# Recognizing a Charged, Mixed Surface on a Rieske Domain

A surface that mixes charges, exposed backbone and hydrophobic side chains poses a problem for an antibody: polar groups stripped of water need new partners, while nonpolar ones need a close fit. Here that surface belonged to a bacterial Rieske domain-containing protein, and the binder was an antibody Fv. All structures and binding outcomes came from computer prediction, not laboratory measurement.

Target sequence: MSQRIKMCQVNELPAGRVVEKRIMARRVAVFNDRGTFYAIESDCKHMKASLAAGEVAEGVVTCRWHQWKYDLRTGECLGRPGMRLRTYPVEIVDDTIILVV

Starting binder: VH: EVQLQESGPSLVKPSQTLSLTCSVTGDSITSTIWSWIRKFPGNKLEYMGYINAIGSTYYHPSLKSRISITRDTSKNQYYLQLNSVTTEDTATYYCARDGLSYWGQGTSVTVSS VL: DIVLTQSPATLSVTPGDSVSLSCRASQSIDIGLHWYQQKSHESPRLLIKYISVLESGIPSRFSGSGSGTDFTLSINSVETEDFGMYFCQQSRNLPYTFGGGTKLEIK

Backbone model:
């Protein structure tokens, strides 16, 4: 069964910013990119650095450590076929950002 | 699967308003960014603007005085309105999903007296 | 606005040939370069995103490369279904812009 988890209010997550929470055994980050919200596992496949500390622009998050890049829509690691982060649905209900797990 | 379908008039007179609808199935229009793009005769593509998940818009600067992109979340539709059209607005108009990975079929619009 | 210049304007080839299409940007666009195919009476189809990432369902004979301002779409062993228009598009800066296209035609 899916769970619905309140992450934050829309006004708490302006464009270019991120919120991260530990959900069970995983870290999950929600990114605001261009007024749209994307949720992915936040542990980079390279050394598990947090993607919440990375830079977000135009549908891509860049890991701060070794500049690995991920497509926010799909979780694909750019330039590394087969490496993919799990993505999660995001809903907005009454200005609340809801993660669906 | 996500599908987009444009609809609206194929002929518009100069100085009138062009109004188009994009109907979306297989996804919610509040889940991502939704765009309008047009292709002129001669194969020139122009990105016109978008509406994002929270309803905020971006418009191409050359169109900003005449363009409006809106939505109706209950119908899962978003709209293009282009005011004061001229023959130079004759084009095929497309709606497209974020990343421009899903496009509608396109609708041909001629602006002529 | 960032101008994308595609060359050649037309490329005439025989099926089985391998080809390269060029796209040059008027300024650095980082990884924000994407490639589309458009056949007659069809909508554009995303082939490659972020320079080199093949879109799901696109044959592996398509590949992308480049950096900064100079980008290439390669088709290894062109098939008859590949003839049509090819456009590059940048997403680094708004407004997003497209190149003028390269027509890939038989002969």
């Amino acid at each position: 069964m899916s769970q619905r988890i309140k992450m934050c209010q829309v006004n708490e997550l302006p464009a270019g910013r991120v919120v991260e929470k530990r959900i069970m055994a995983r870290r999950v980050a929600v990114f605001n990119d261009r007024g749209t919200f994307y949720a992915i596992e936040s542990d980079c496949k390279h050394m598990k650095a947090s993607l919440a500390a990375g830079e977000v622009a135009e549908g891509v998050v860049t890991c701060r450590w070794h500049q690995w890049k991920y497509d926010l829509r799909t979780g694909e690691c750019l330039g590394r076929p087969g490496m993919r982060l799990r993505t999660y649905p995001v809903e907005i209900v009454d200005d609340t950002i809801i993660l669906v797990v | 699967e996500v599908q987009l379908q444009e609809s609206g008039p194929s002929l518009v007179k100069p100085s009138q308003t062009l109004s188009l609808t994009c109907s979306v199935t297989g996804d919610s229009i509040t889940s991502t960014i939704w765009s309008w793009i047009r292709k002129f005769p001669g194969n020139k593509l122009e990105y016109m603007g978008y509406i994002n998940a929270i309803g905020s818009t971006y418009y191409h600067p050359s169109l900003k005085s005449r363009i409006s992109i809106t939505r109706d979340t209950s119908k899962n539709q978003y709209y293009l309105q282009l005011n004061s059209v001229t023959t130079e607005d004759t084009a095929t108009y497309y709606c497209a999903r974020d990343g421009l990975s899903y496009w509608g079929q396109g609708t041909s619009v001629t602006v002529s007296s | 606005d960032i101008v994308l210049t595609q060359s050649p304007a037309t490329l005439s080839v025989t099926p089985g040939d391998s080809v390269s299409l060029s796209c040059r940007a008027s300024q650095s666009i980082d990884i924000g370069l994407h490639w589309y195919q458009q056949k007659s009476h069809e909508s554009p189809r995303l082939l490659i995103k972020y320079i080199s990432v093949l879109e799901s369902g696109i044959p592996s004979r398509f590949s992308g490369s480049g950096s900064g301002t100079d980008f290439t779409l390669s088709i290894n062993s062109v098939e008859t279904e590949d003839f049509g228009m090819y456009f590059c598009q940048q997403s680094r800066n708004l407004p997003y812009t497209f190149g003028g296209g390269t027509k890939l035609e038989i002969k």

Numbering runs sequentially along each chain. Binder residues carry the label VH or VL; unlabelled residues belong to the target. Each round mutated the best design so far, called the parent sequence.

## The VL side of the interface

Round 1 changed S to H at VL position 91, in CDR-L3, where serine grazed E58. Adding histidine was predicted to make binding much weaker. No reliable pose emerged, so crowding by the ring was only a possible explanation.

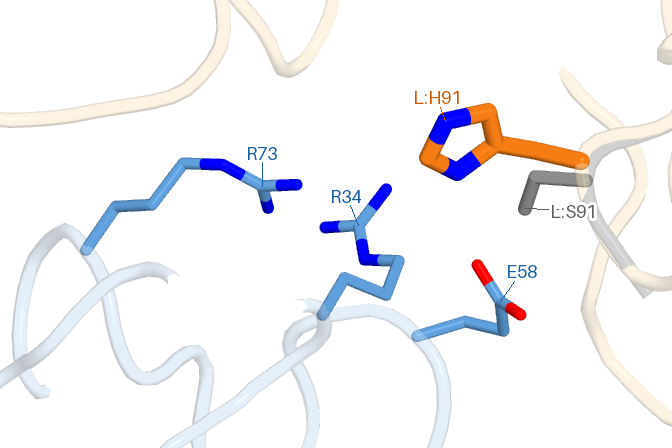
S to H at VL position 91 near R34, E58 and R73, with the old side chain gray, the new one orange and target residues blue. Throughout, dashed lines are the polar contacts of just the one model drawn; the text counts only contacts that most of the models share.

Round 2 changed V to I at VL position 53, in CDR-L2, where valine rested against L78. The mutation lowered predicted affinity. Isoleucine also met L78, leaving the decline unexplained.

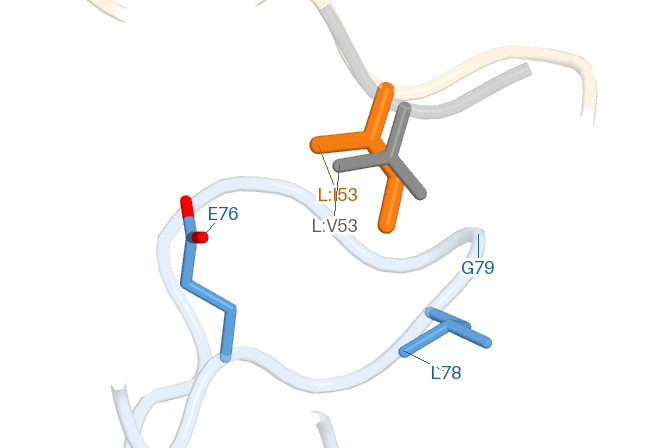
V to I at VL position 53, with E76, L78 and G79.

Round 3 changed I to V at VL position 31, a CDR-L1 residue lying against V60 and K69. The variant behaved in the model much like the parent sequence, which was retained. Valine traded V60 for L78, VL D30 gained a salt bridge to K69, and VL Y50 reached D71. Gains and losses apparently balanced.

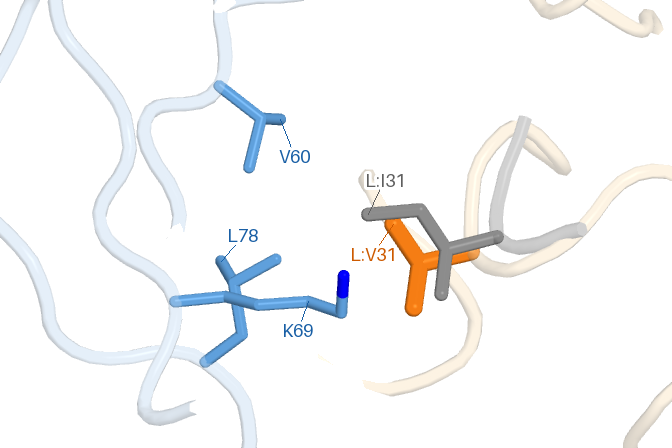
I to V at VL position 31, with V60, K69 and L78.

## Around R34 and the adjoining strand

Round 4 combined I to L at VH position 33, which contacted R34 and T36 from CDR-H1, with S to D at VH position 101, a CDR-H3 site without steady contact. The pair ranked above the parent sequence in predicted binding and was carried forward. Leucine lay against R34, the new aspartate found no steady partner, and VH D98 approached the like-charged D33. These contacts neither explained the gain nor assigned it to one mutation.

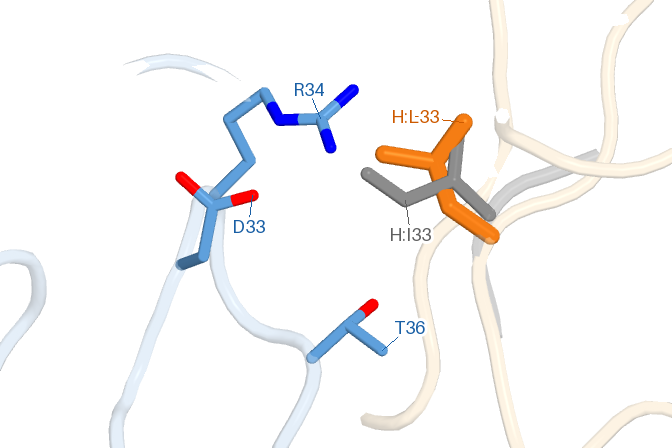
I to L at VH position 33, with D33, R34 and T36.

Round 5 changed N to M at VH position 52, in CDR-H2, where asparagine hydrogen-bonded to the R34 backbone and touched G35. Methionine was expected to weaken binding sharply. The model found no trustworthy pose, perhaps because the longer, nonpolar side chain could not replace that bond.

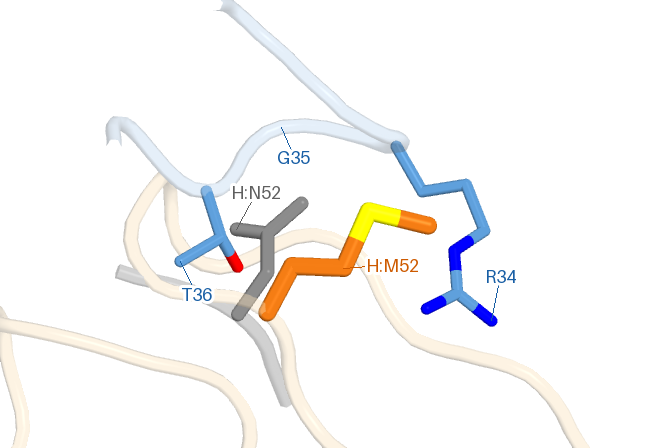
N to M at VH position 52, with R34, G35 and T36.

Round 6 changed Y to R at VL position 96, in CDR-L3, where tyrosine hydrogen-bonded to R34 and E58. This reduced computed affinity. Arginine lost both bonds and sat near R34, probably repelling it. A neutral hydroxyl, able to donate and accept, seemed better suited to oppositely charged neighbours.

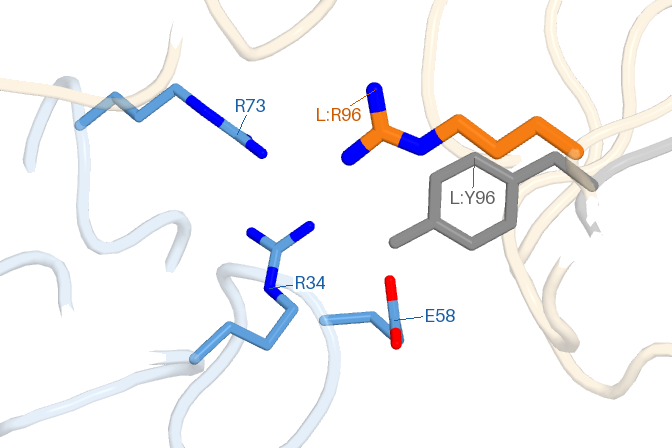
Y to R at VL position 96, with R34, E58 and R73.

Round 7 changed I to R at VH position 54, a CDR-H2 residue resting on F37. The variant was modelled as a badly compromised binder. Arginine still touched F37, but the backbone hydrogen bond from VH A53 to T36 disappeared. The long, charged side chain may have displaced the loop.

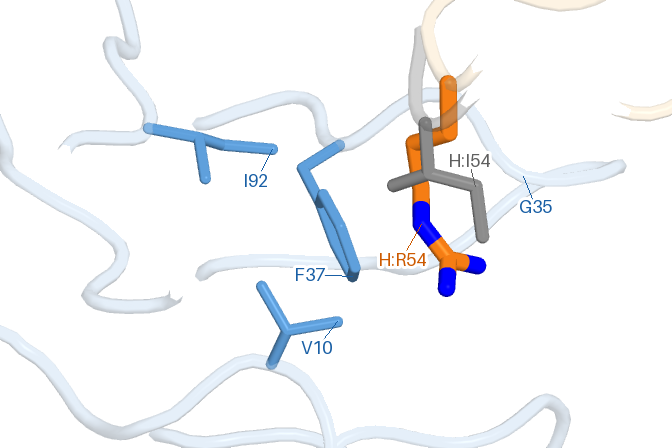
I to R at VH position 54, with V10, G35, F37 and I92.

Round 8 paired S to T at VH position 31, which brushed T36 and F37 from CDR-H1, with Y to G at VL position 96, the partner of R34 and E58. Predicted binding ranked far below that of the parent sequence. Threonine remained peripheral, glycine made no steady contact, and VH D98 left the vicinity of D33. Losing tyrosine's bonds was the likelier cause, though neither mutation was tested alone.

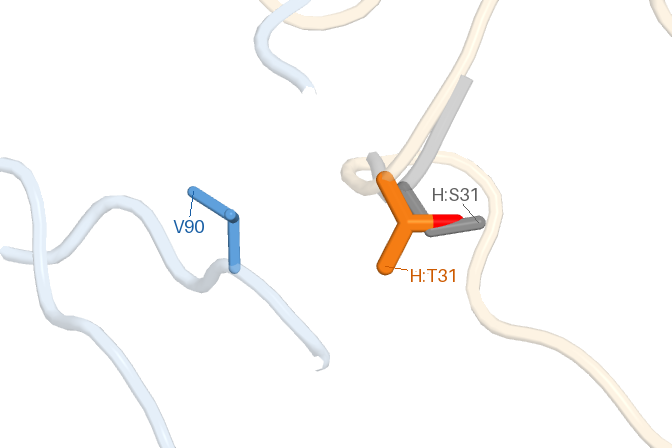
S to T at VH position 31, with V90.

## The strand and loop at A57–V60 and the VH contact with F37

Round 9 changed G to F at VL position 32, in CDR-L1, where glycine had no steady contact. Adding phenylalanine was predicted to tighten binding, and the mutation was kept. The ring settled against A57, E58 and V60, probably filling vacant space and burying nonpolar surface.

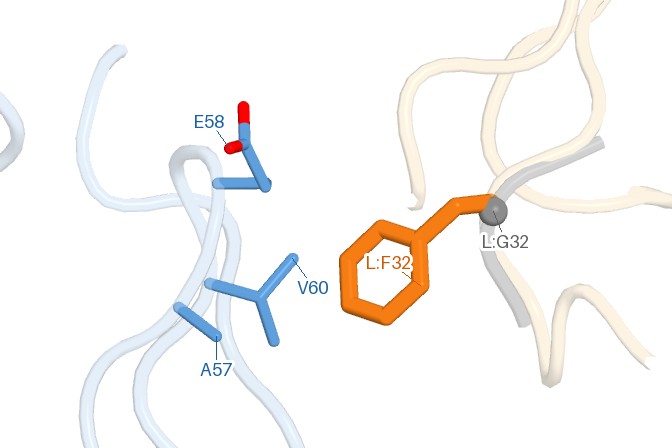
G to F at VL position 32, with A57, E58 and V60.

Round 10 changed I to F at VH position 54, beside F37. The mutation lowered expected affinity. Phenylalanine reached V10, G35 and F37, but the VH A53 bond to T36 was lost, as with arginine. Larger side chains seemed to gain reach at the expense of loop placement.

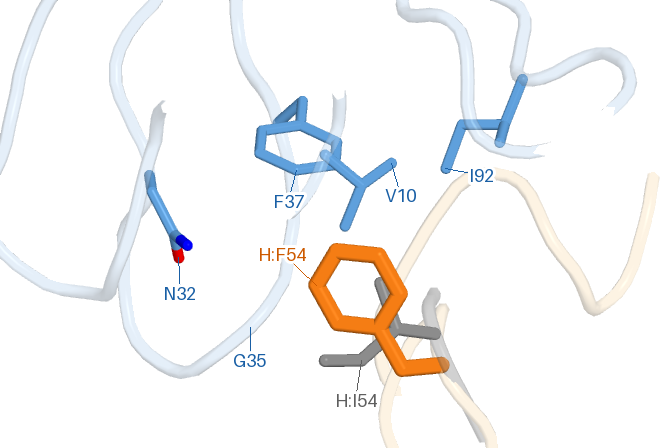
I to F at VH position 54, with V10, N32, G35, F37 and I92.

Round 11 changed Y to E at VL position 50, in CDR-L2. Tyrosine had covered V60 and L78 and hydrogen-bonded to R73 and the E58 backbone. The variant behaved as a much poorer binder in the prediction. The pose changed and glutamate had no steady partner, suggesting that a carboxylate could not replace the ring on this hydrophobic patch.

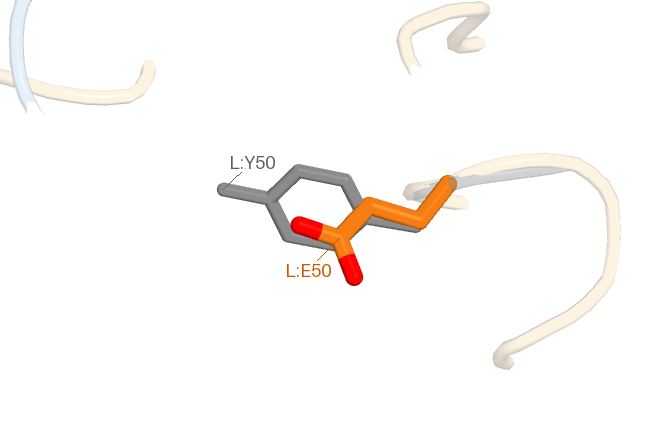
Y to E at VL position 50, with the parent overlaid on the variant's pose and no target residue close enough to draw.

## The VH loops and their partners

Round 12 combined S to M at VH position 31, which skimmed T36 and F37, with Y to N at VH position 50, which skimmed R34 from CDR-H2. The design ranked far below the parent sequence in predicted binding. Methionine reached V90, but asparagine lacked steady contact. VH T32 lost its hydrogen bond to Y38, VH L33 left R34, and VH A53 released T36. Either mutation might have unsettled these loops.

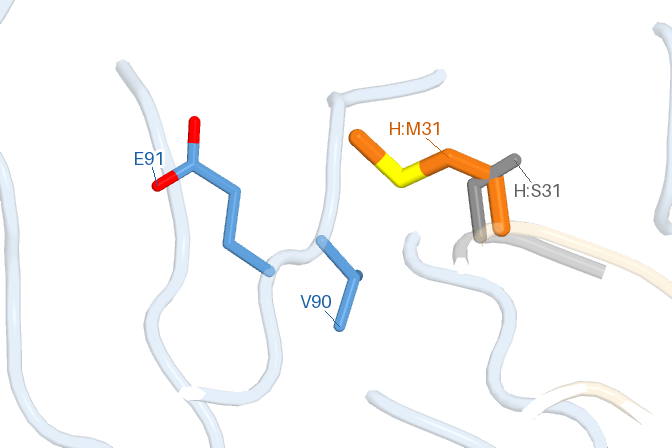
S to M at VH position 31, with V90 and E91.

Round 13 paired A to I at VH position 53 with D to Q at VH position 98. The CDR-H2 alanine had touched T36 and bonded through its backbone to G35 and T36. The CDR-H3 aspartate, though near D33, had salt-bridged R34 and R73 and hydrogen-bonded to Y38. Together the mutations were expected to weaken binding greatly. Isoleucine contacted G35, T36, F37 and I92 without the backbone bonds, while glutamine bonded to T36 and Y38. VH D101 picked up R73, but VH T32, L33 and I54 lost contacts. Both the missing charge and the lost backbone bonds could have contributed.

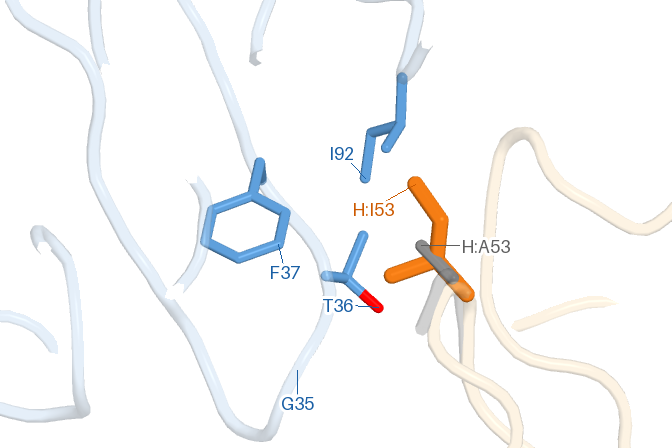
A to I at VH position 53, with G35, T36, F37 and I92.

Round 14 combined L back to I at VH position 33, beside R34, with D to Y at VH position 98, which bridged R34 and R73. The pair cut computed affinity steeply. Both new residues touched R34, tyrosine with a hydrogen bond. R73 paired with VH D101 but lost its bond to VL Y50 and lay near the positive VH R97 and VL K49. Disrupted charge pairing was a plausible cause.

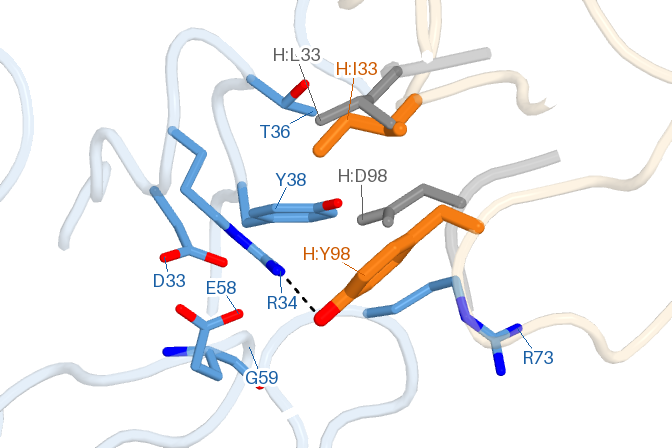
D to Y at VH position 98 and L to I at VH position 33, with D33, R34, T36, Y38, E58, G59 and R73.

Round 15 changed A to Q at VH position 53, where alanine held G35 and T36 through its backbone. The variant was modelled as an improved binder and became the parent sequence. Glutamine lost the G35 bond but kept the one to T36, lay against T36 and I92, and hydrogen-bonded to the backbones of F37 and V90. Its amide probably satisfied exposed peptide groups.

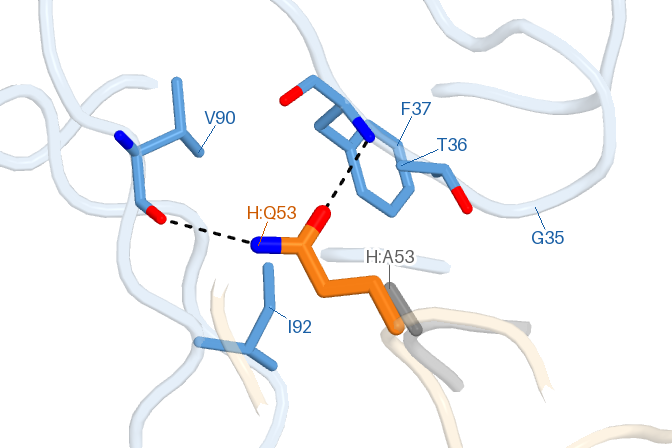
A to Q at VH position 53, with G35, T36, F37, V90 and I92.

## Polar contacts of both chains

Round 16 changed Y to L at VL position 50, where tyrosine covered V60 and L78 and bonded to E58 and R73. With leucine, predicted binding ranked below that of the parent sequence. The hydrophobic contacts survived, but both hydrogen bonds vanished and VL E55 approached the like-charged E76. Set beside the larger loss with glutamate, this suggested that packing and hydrogen bonding both mattered.

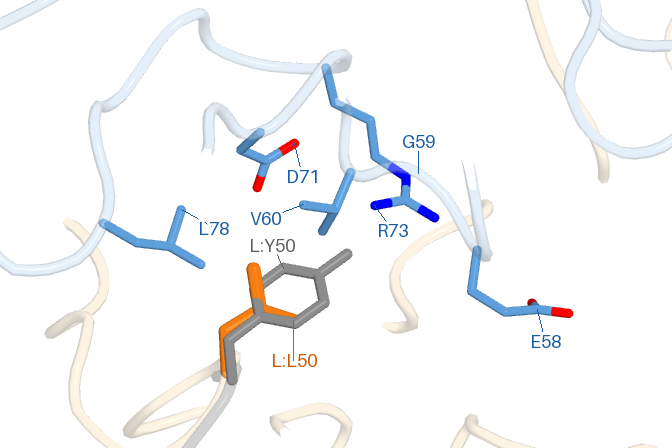
Y to L at VL position 50, with E58, G59, V60, D71, R73 and L78.

Round 17 changed D to Y at VH position 98 alone, replacing the partner of R34, R73 and Y38. Tyrosine was predicted to make binding far weaker. It lay against Y38 and R73 and bonded to D33, the G59 backbone and, through its own backbone, R73. However, VH L33 left R34 and VH Q53 lost its T36 bond. Neutral contacts apparently could not replace the salt bridges.

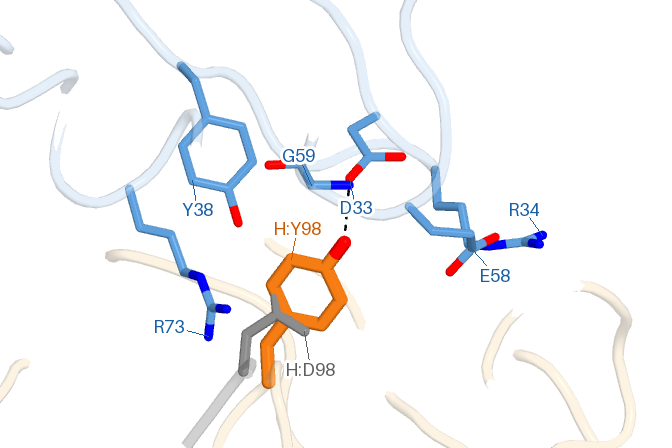
D to Y at VH position 98, with D33, R34, Y38, E58, G59 and R73.

Round 18 combined Q to Y at VH position 53, bonded to T36, F37 and V90, with F to Y at VL position 32, which rested on A57 and E58. The mutations greatly lowered expected affinity. VH Y53 kept the T36 bond but exchanged the other two for one to the I92 backbone. VL Y32 retained its packing, reached V60 and bonded to the A57 backbone. Losing the amide may have hurt, but the two effects could not be separated.

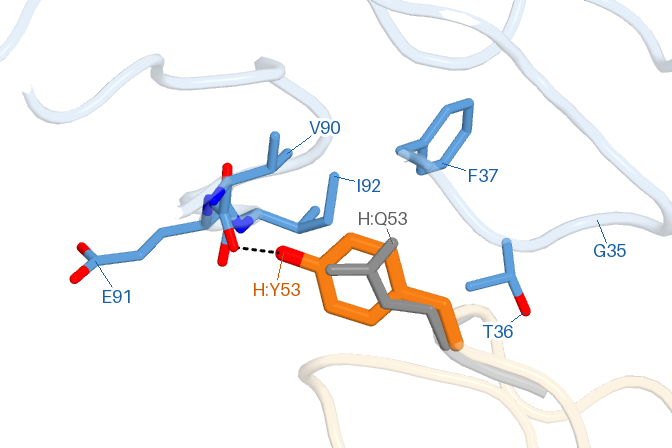
Q to Y at VH position 53, with G35, T36, F37, V90, E91 and I92.

## What the site asked of a binder

The best design came from round 15 and carried VH L33, VH Q53, VH D101 and VL F32. Its modelled interface was confident, and its predicted binding far exceeded that of the starting design.

Final binder: VH: EVQLQESGPSLVKPSQTLSLTCSVTGDSITSTLWSWIRKFPGNKLEYMGYINQIGSTYYHPSLKSRISITRDTSKNQYYLQLNSVTTEDTATYYCARDGLDYWGQGTSVTVSS VL: DIVLTQSPATLSVTPGDSVSLSCRASQSIDIFLHWYQQKSHESPRLLIKYISVLESGIPSRFSGSGSGTDFTLSINSVETEDFGMYFCQQSRNLPYTFGGGTKLEIK

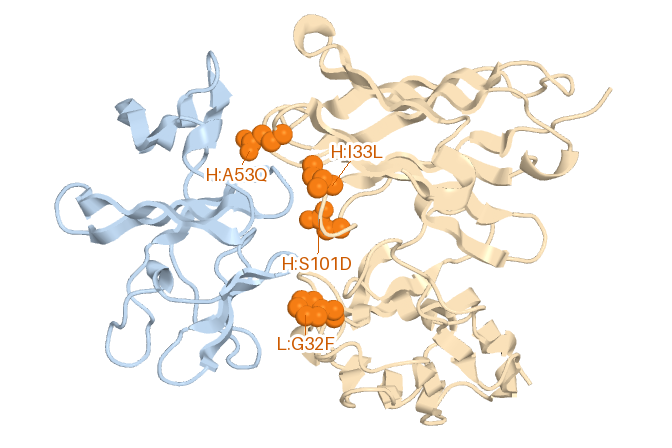
The final complex, with the target pale blue, the binder pale orange and side chains that differ from the start as orange spheres.

The predictions favored aspartate at VH 98, between R34 and R73, and amides at VH 52 and 53 to engage exposed backbone. They favored tyrosine at VL 50, for packing and hydrogen bonds together, and at VL 96, between R34 and E58. Hydrophobic contacts were best supplied by phenylalanine at VL 32, isoleucine at VH 54 and valine at VL 53, while VL 31 accepted isoleucine or valine. VH L33 and VH D101 were supported only as a pair. VH T32 bonding to Y38 and VL K49 pairing with D71 and E76 featured in the final interface but were never mutated.

The predictions argued against extra bulk at VH 54 or VL 91, positive charge beside R34, an acid facing V60 and L78, and trading salt bridges or backbone hydrogen bonds for a broader footprint.